The binder covers an exposed β-strand edge on a group-specific protein from the Bacillus cereus group, together with the neighbouring strands and loops. Its own second strand pairs with that edge through backbone hydrogen bonds, and its first helix lies across the surface beside it. Every structure and outcome here comes from computation, not from measurement.

Target sequence: MAVYKVEFSYDSGNSAYVLVETDMTHVQITNHFGNKLTDCAAIGYVREGQSRILALNNVTSITIALLTTAPNAVNIKDFIYYGK

Starting binder sequence: EEKFIINVGGIPFVIEVNDFDPEDSDEVKNLQRHVIAFFADQFKGVSEKERKKLLKEFLKNLKEFFKKLKKKKKKQ

A model of the two together, with the target as the first chain:
């Protein structure tokens, strides 16, 4: 299992991120979330006892960094994707 | 960056938007649809009676969220 920071960059220069635990390689997770930017309008997940939904409206790019550790990362299988 | 927290049924819901246009009716409708679907996913194990009660409370808070977004944009 590896932990990635998946950062979504918006038109304004604002950003948001999710912390993802997965067996995927860096290439695989990049393709996975790259495809989600095409098809999905929002991502739902639970982290630190909070039910969170992140809107992807106007995301222009993603940046993915492999992390050494990140407590409470969300397993990639536990994300809920809401289509456009 | 806009974050909005709704506490319903002992669960904190966090709605995070960036560069969201609350005057774009299609964006608002889509976000509402997704947030309501997300609410339903989080309360699958709750009775229908309790879920209807919690949904009414959730929708009231969601409506106020969109009102706050519109007021903030008008001040800009």
């Amino acid at each position: 299992m590896a932990v990635y920071k998946v950062e979504f960059s918006y038109d304004s220069g604002n950003s948001a991120y999710v912390l993802v635990e997965t067996d995927m390689t860096h290439v695989q997770i990049t393709n996975h979330f790259g495809n989600k930017l095409t098809d999905c309008a929002a991502i739902g997940y639970v982290r630190e006892g909070q039910s969170r939904i992140l809107a992807l409206n106007n995301v222009t790019s993603i940046t993915i960094a492999l992390l050494t550790t990140a407590p409470n990362a969300v397993n990639i299988k536990d994300f809920i994707y809401y289509g456009k | 960056e806009e974050k909005f927290i709704i506490n319903v049924g002992g669960i904190p819901f966090v709605i995070e938007v960036n560069d969201f246009d609350p005057e774009d009716s299609d964006e608002v409708k889509n976000l509402q649809r997704h947030v309501i679907a997300f609410f339903a996913d989080q309360f699958k194990g709750v009775s229908e009676k309790e879920r209807k009660k919690l949904l009414k409370e959730f929708l009231k808070n969601l409506k106020e969220f969109f009102k706050k977004l519109k007021k903030k944009k008008k001040k800009q």

Each step mutates the best design so far, initially the starting binder, and is compared with it. Mutated positions always belong to the binder.

Step 1 combines P12→S, H34→L, F38→E and K67→E, and predicted affinity falls sharply. The variant has no reliable placement on the target. Originally, helix residue F38 nestles among target G44, S51, R52, I53, I80 and Y82. A carboxylate probably suits this largely nonpolar patch poorly, but the combination isolates no single cause.

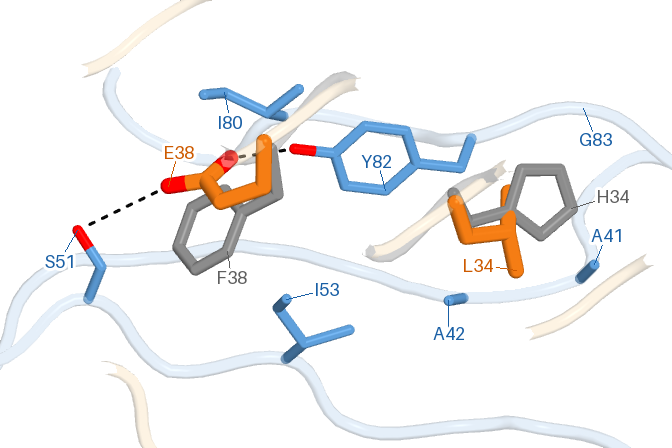
F38→E and H34→L near target A42, I53, I80 and Y82, with old side chains gray, new ones orange and target residues blue. Throughout, dashed lines are the polar contacts of just the one model drawn; the description keeps to bonds found in a majority of the models.

Step 2 makes F38→V alone, with a strongly negative predicted effect. Again, no dependable complex emerges. Valine is nonpolar but short, and probably cannot span the patch from target I53 to Y82 as the phenyl ring does.

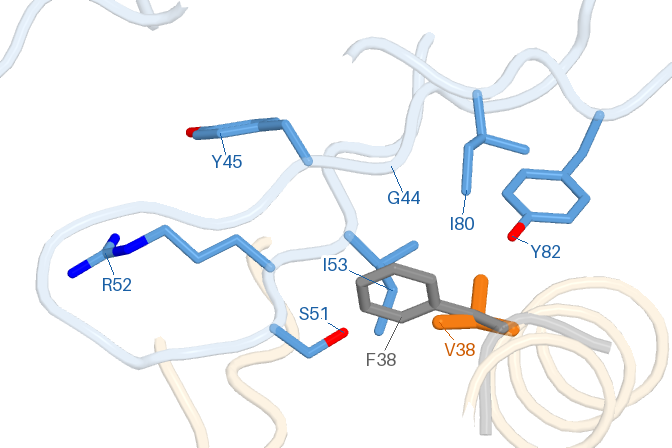
F38→V among target G44, I53, I80 and Y82.

With N18→F, D19→R, H34→R and F38→N in step 3, predicted affinity falls steeply. The binding geometry becomes uncertain. Besides altering the helix, these mutations change the binder loop in which N18 rests against target Y10 and D19 hydrogen-bonds to target D11, S12 and N58. Either region could account for the loss.

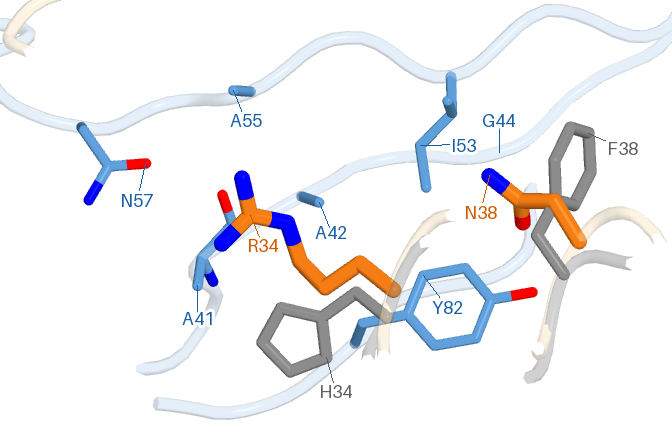
F38→N and H34→R, laid onto the earlier design's pose, near target A42, I53 and Y82.

Step 4 introduces V14→L, and predicted affinity rises. This strand position keeps its backbone hydrogen bonds to target S51 and I53 and its packing against R52, but loses touch with Q50. Target R52 also loses both its salt bridge with binder E16 and its proximity to the like-charged binder K3. Leucine may fit the arginine's nonpolar stem better, or reduced repulsion may help. L14 is carried forward.

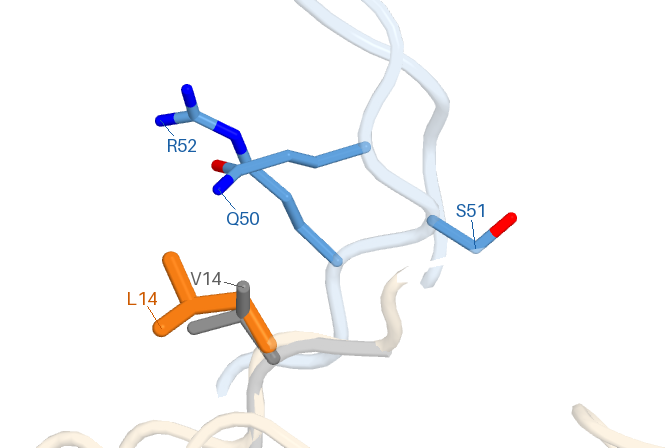
V14→L beside target Q50, S51 and R52.

For L14→D in step 5, the predicted effect is negative. Aspartate preserves the strand pairing and still lies against target R52, but forms no salt bridge with it, and binder V17 loses contact with target A55. The position seems to reward nonpolar packing more than an opposite charge.

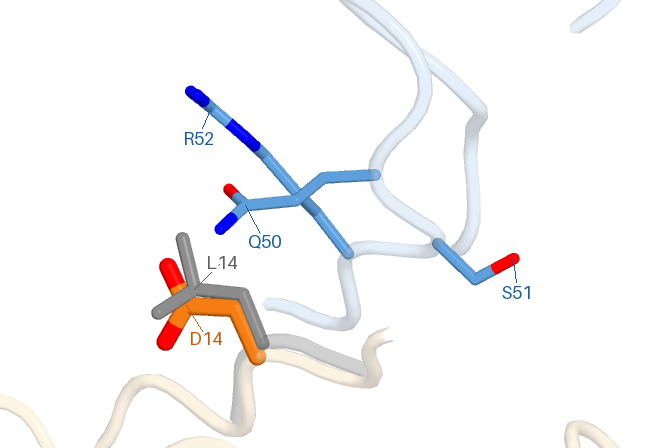
L14→D beside target Q50, S51 and R52.

Step 6 joins I15→Q, R33→M, A37→G and Q42→F, and predicted affinity falls by a wide margin. The variant cannot be placed with confidence. Beforehand, I15 leans on target I53, A37 meets target Y82, Q42 hydrogen-bonds to target S51, and R33 only grazes target G83. Lost nonpolar packing and a helix loosened by glycine are both plausible causes.

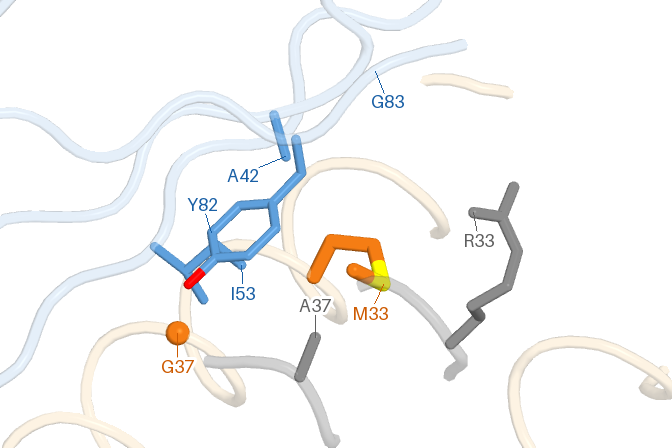
R33→M and A37→G, laid onto the earlier design's pose, near target Y82 and G83.

F38→H, in step 7, has a large negative predicted effect. Histidine still contacts target G44, I53 and Y82, and adds hydrogen bonds to Y82 and the R52 backbone, but packing against target S51, R52 and I80 disappears. Polar bonds apparently cannot replace the coverage of the larger, nonpolar ring.

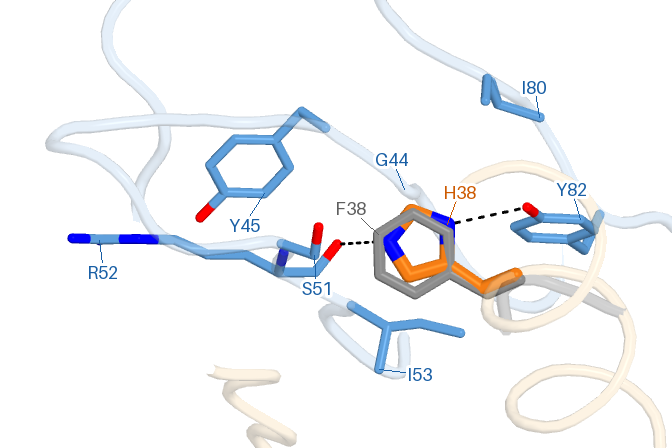
F38→H among target G44, R52, I53, I80 and Y82.

Step 8 makes D19→E, and predicted affinity falls. Glutamate retains the loop's hydrogen bonds to target D11, S12 and N58 and adds packing against target Y10 and D11. Its longer reach also brings its charge near that of target D11, a repulsion that may outweigh the added contact.

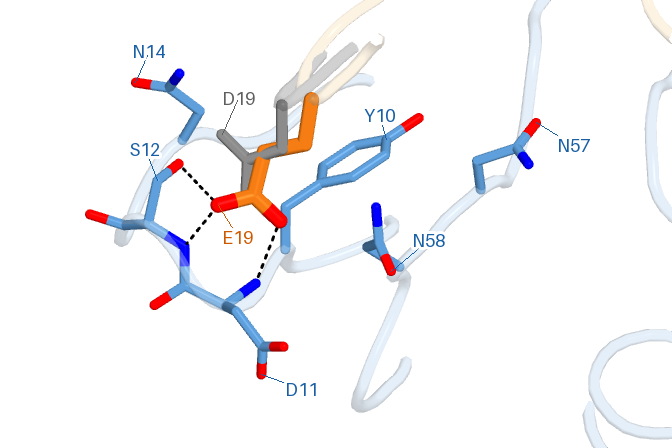
D19→E near target Y10, D11, S12 and N58.

After N18→S in step 9, predicted affinity falls sharply. In the best design so far, this loop asparagine rests against target Y10 and N14. Serine keeps the Y10 contact and trades packing on N14 for a hydrogen bond. Its smaller surface may matter, though the contacts hardly explain so large a loss.

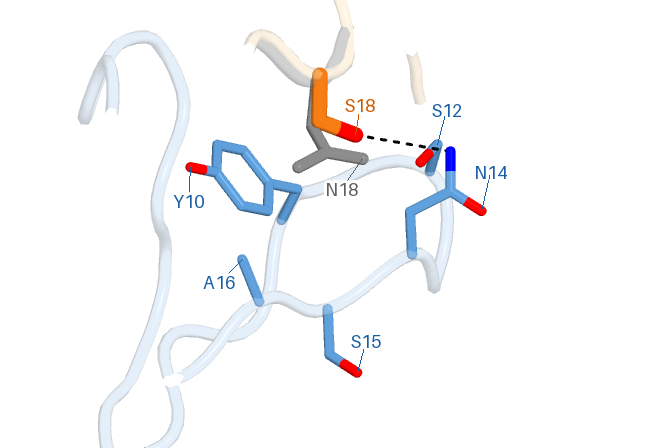
N18→S near target Y10, N14 and A16.

Step 10 combines L14→E, E16→R, F20→Y and D41→A, with a strongly negative predicted effect. No trustworthy pose results. The mutations put an acid at position 14, place a positive charge at position 16 near target R52, and remove the D41 side chain that meets target I80 and Y82. F20 has no steady contact to lose. Their separate contributions are unknown.

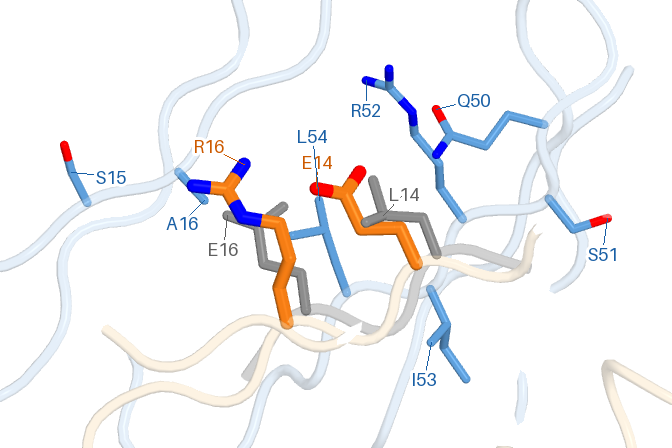
L14→E and E16→R near target Q50, R52 and L54.

With Q42→R in step 11, predicted affinity falls. Arginine reproduces glutamine's packing and hydrogen bond with target S51, and binder F38 gains contact with target Y45. However, binder D41 loses its hold on target I80 and Y82, suggesting that the longer, charged side chain disturbs its helix neighbour.

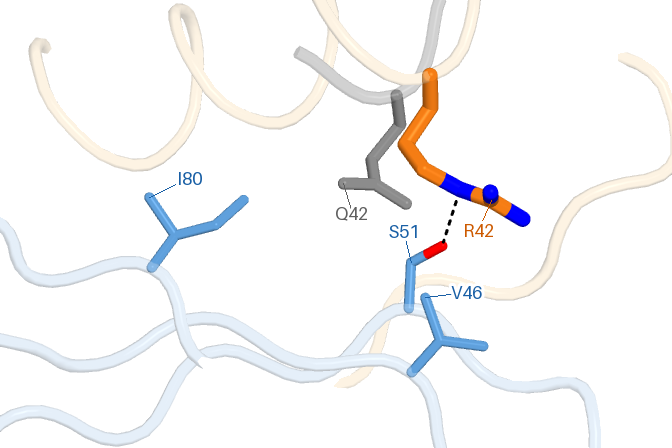
Q42→R near target V46, S51 and I80.

Step 12 introduces F13→M, and the predicted effect is strongly negative. The phenylalanine touches target S51, whereas the methionine variant has no well-defined binding mode. That modest contact explains little; the ring may also brace the binder's pairing strand.

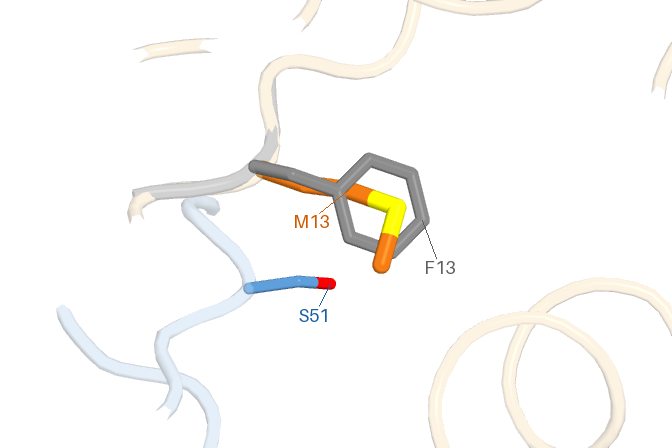
F13→M beside target S51.

For P12→T in step 13, the predicted effect is positive. Like proline, threonine lies against target Q50 and makes a backbone hydrogen bond with target S51, so the contacts do not explain the gain. Threonine's preference for β-strands may steady the pairing. T12 joins L14 in the best design so far.

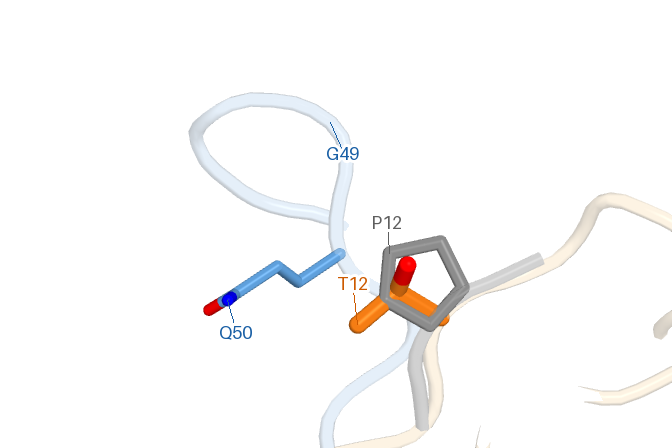
P12→T beside target G49 and Q50.

Step 14 makes D41→W, and predicted affinity falls steeply. Tryptophan keeps the helix in contact with target I80 but gives up the hydrogen bond to target Y82. The missing bond, the added bulk beside binder F38, or both may be responsible.

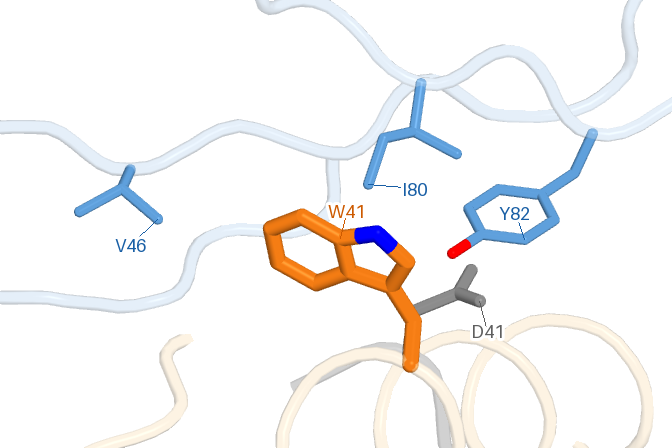
D41→W near target V46, I80 and Y82.

F38→E on its own, in step 15, has a large negative predicted effect. The phenyl ring's broad contact gives way to an uncertain pose. This mutation from step 1 is thus damaging by itself, probably because burying a charge against target I53, I80 and Y82 is costly.

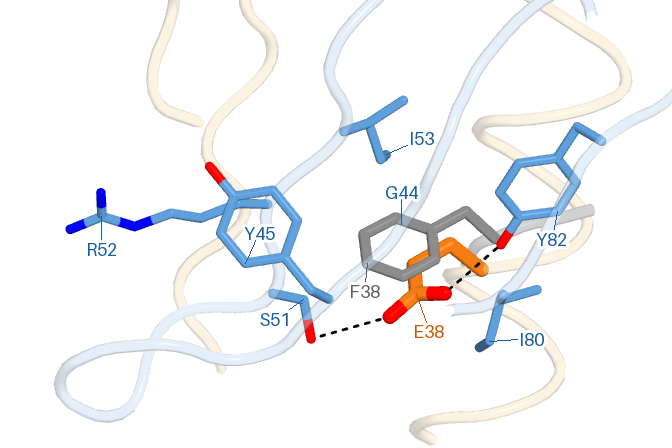
F38→E among target G44, I53, I80 and Y82.

Step 16 brings together E1→M, I11→N, L14→I and R33→Y, and predicted affinity falls greatly. M1 gains packing against target A16 and I14 against target Q50, while positions 11 and 33 lose their faint contacts. Binder K3 again approaches target R52. That repulsion, or a polar N11 weakening the strand, could contribute, but neither is isolated.

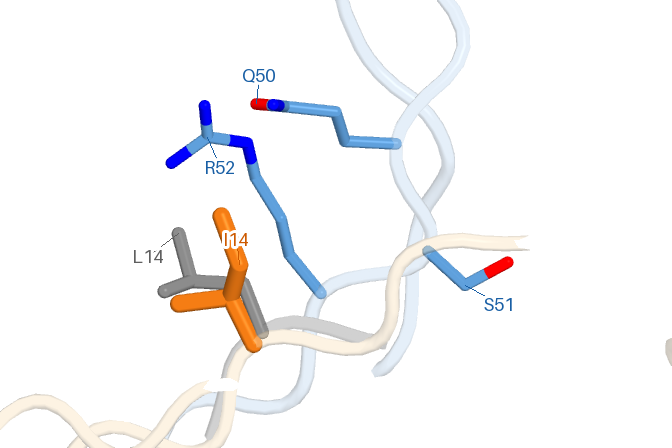
L14→I beside target Q50, S51 and R52.

Step 17 combines E1→G, E27→Q, H34→P and V35→A, and predicted affinity rises. Q27 packs against and hydrogen-bonds to target N57, which E27 only brushes. The backbones of binder N18 and D19 also gain bonds to N57, and binder N30 reaches target A41. P34 keeps contact with target A42 and Y82 but not A41, A35 retreats from target I53, and G1 has no steady contact. Binder L14 loses its packing on target R52, and binder D41 its bond to target Y82. The network around target N57 may outweigh these losses, although no single mutation can be credited. All four are carried forward.

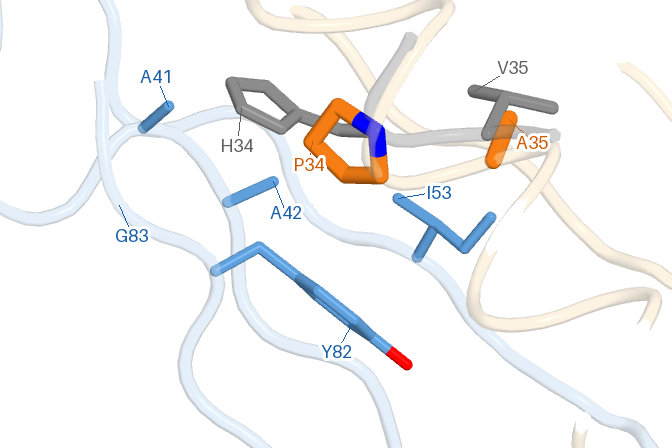
H34→P and V35→A near target A41, A42, I53 and Y82.

With D19→H in step 18, the predicted effect is negative. Histidine keeps the backbone bonds to target N57 and N58 and bonds to target D11. It loses aspartate's bonds to the target's D11 and S12 backbone and S12 and N14 side chains, and binder N18 slips off target N14. A compact carboxylate appears better suited to these hydrogen-bond donors.

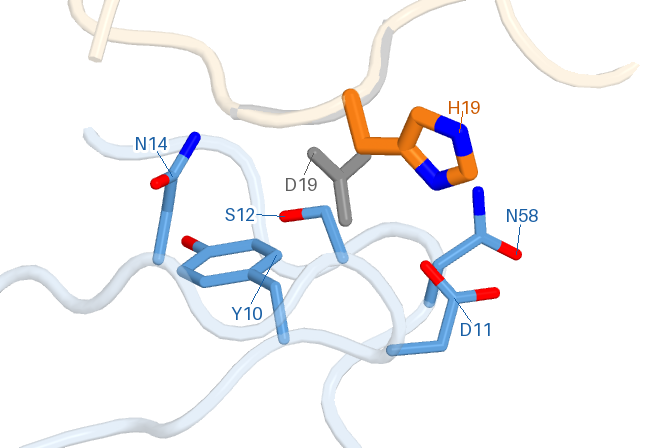
D19→H near target D11, S12, N14 and N58.

Step 19 introduces N18→H, and predicted affinity is essentially unchanged. Histidine retains the packing on target Y10 and the backbone bond to target N57, while exchanging contact with target N14 for A16. The trade appears even, and N18 stays.

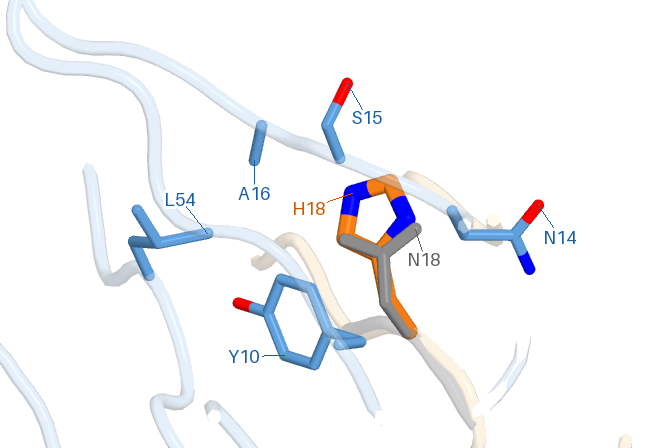
N18→H near target Y10, N14 and A16.

The best design overall comes from step 17 and carries E1→G, P12→T, V14→L, E27→Q, H34→P and V35→A. Its predicted affinity is far above that of the starting binder, and its interface is modelled with confidence.

Final binder sequence: GEKFIINVGGITFLIEVNDFDPEDSDQVKNLQRPAIAFFADQFKGVSEKERKKLLKEFLKNLKEFFKKLKKKKKKQ

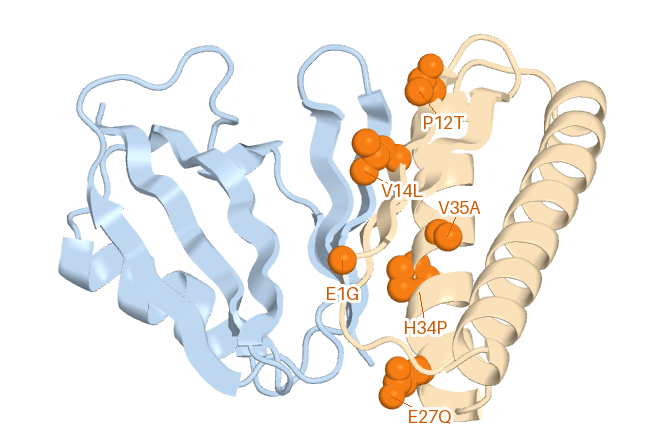
The whole final complex, with the target pale blue, the binder pale orange and side chains that differ from the start as orange spheres.

The predictions favor a binder strand whose positions 12, 14 and 16 pair with the backbone of target S51, I53 and A55. Threonine does better than proline at 12, phenylalanine better than methionine at 13, and leucine better than valine or aspartate at 14.

On the binder helix, they favor a large nonpolar ring at 38, covering target G44, I53, I80 and Y82; the smaller, polar and charged replacements tried for phenylalanine all fare far worse. Nearby, tryptophan at 41 is best avoided, and glutamine at 42 is preferred to arginine opposite target S51.

In the binder loop, they favor a short carboxylate at 19, bonding to target D11, S12 and N14, over glutamate or histidine. Position 18 accepts asparagine or histidine against target Y10, but not the smaller serine. A neutral amide at 27, facing target N57, belongs to a favorable combination, although its separate effect is untested. Throughout, an added hydrogen bond tends not to raise predicted affinity when it costs a well-fitted side chain.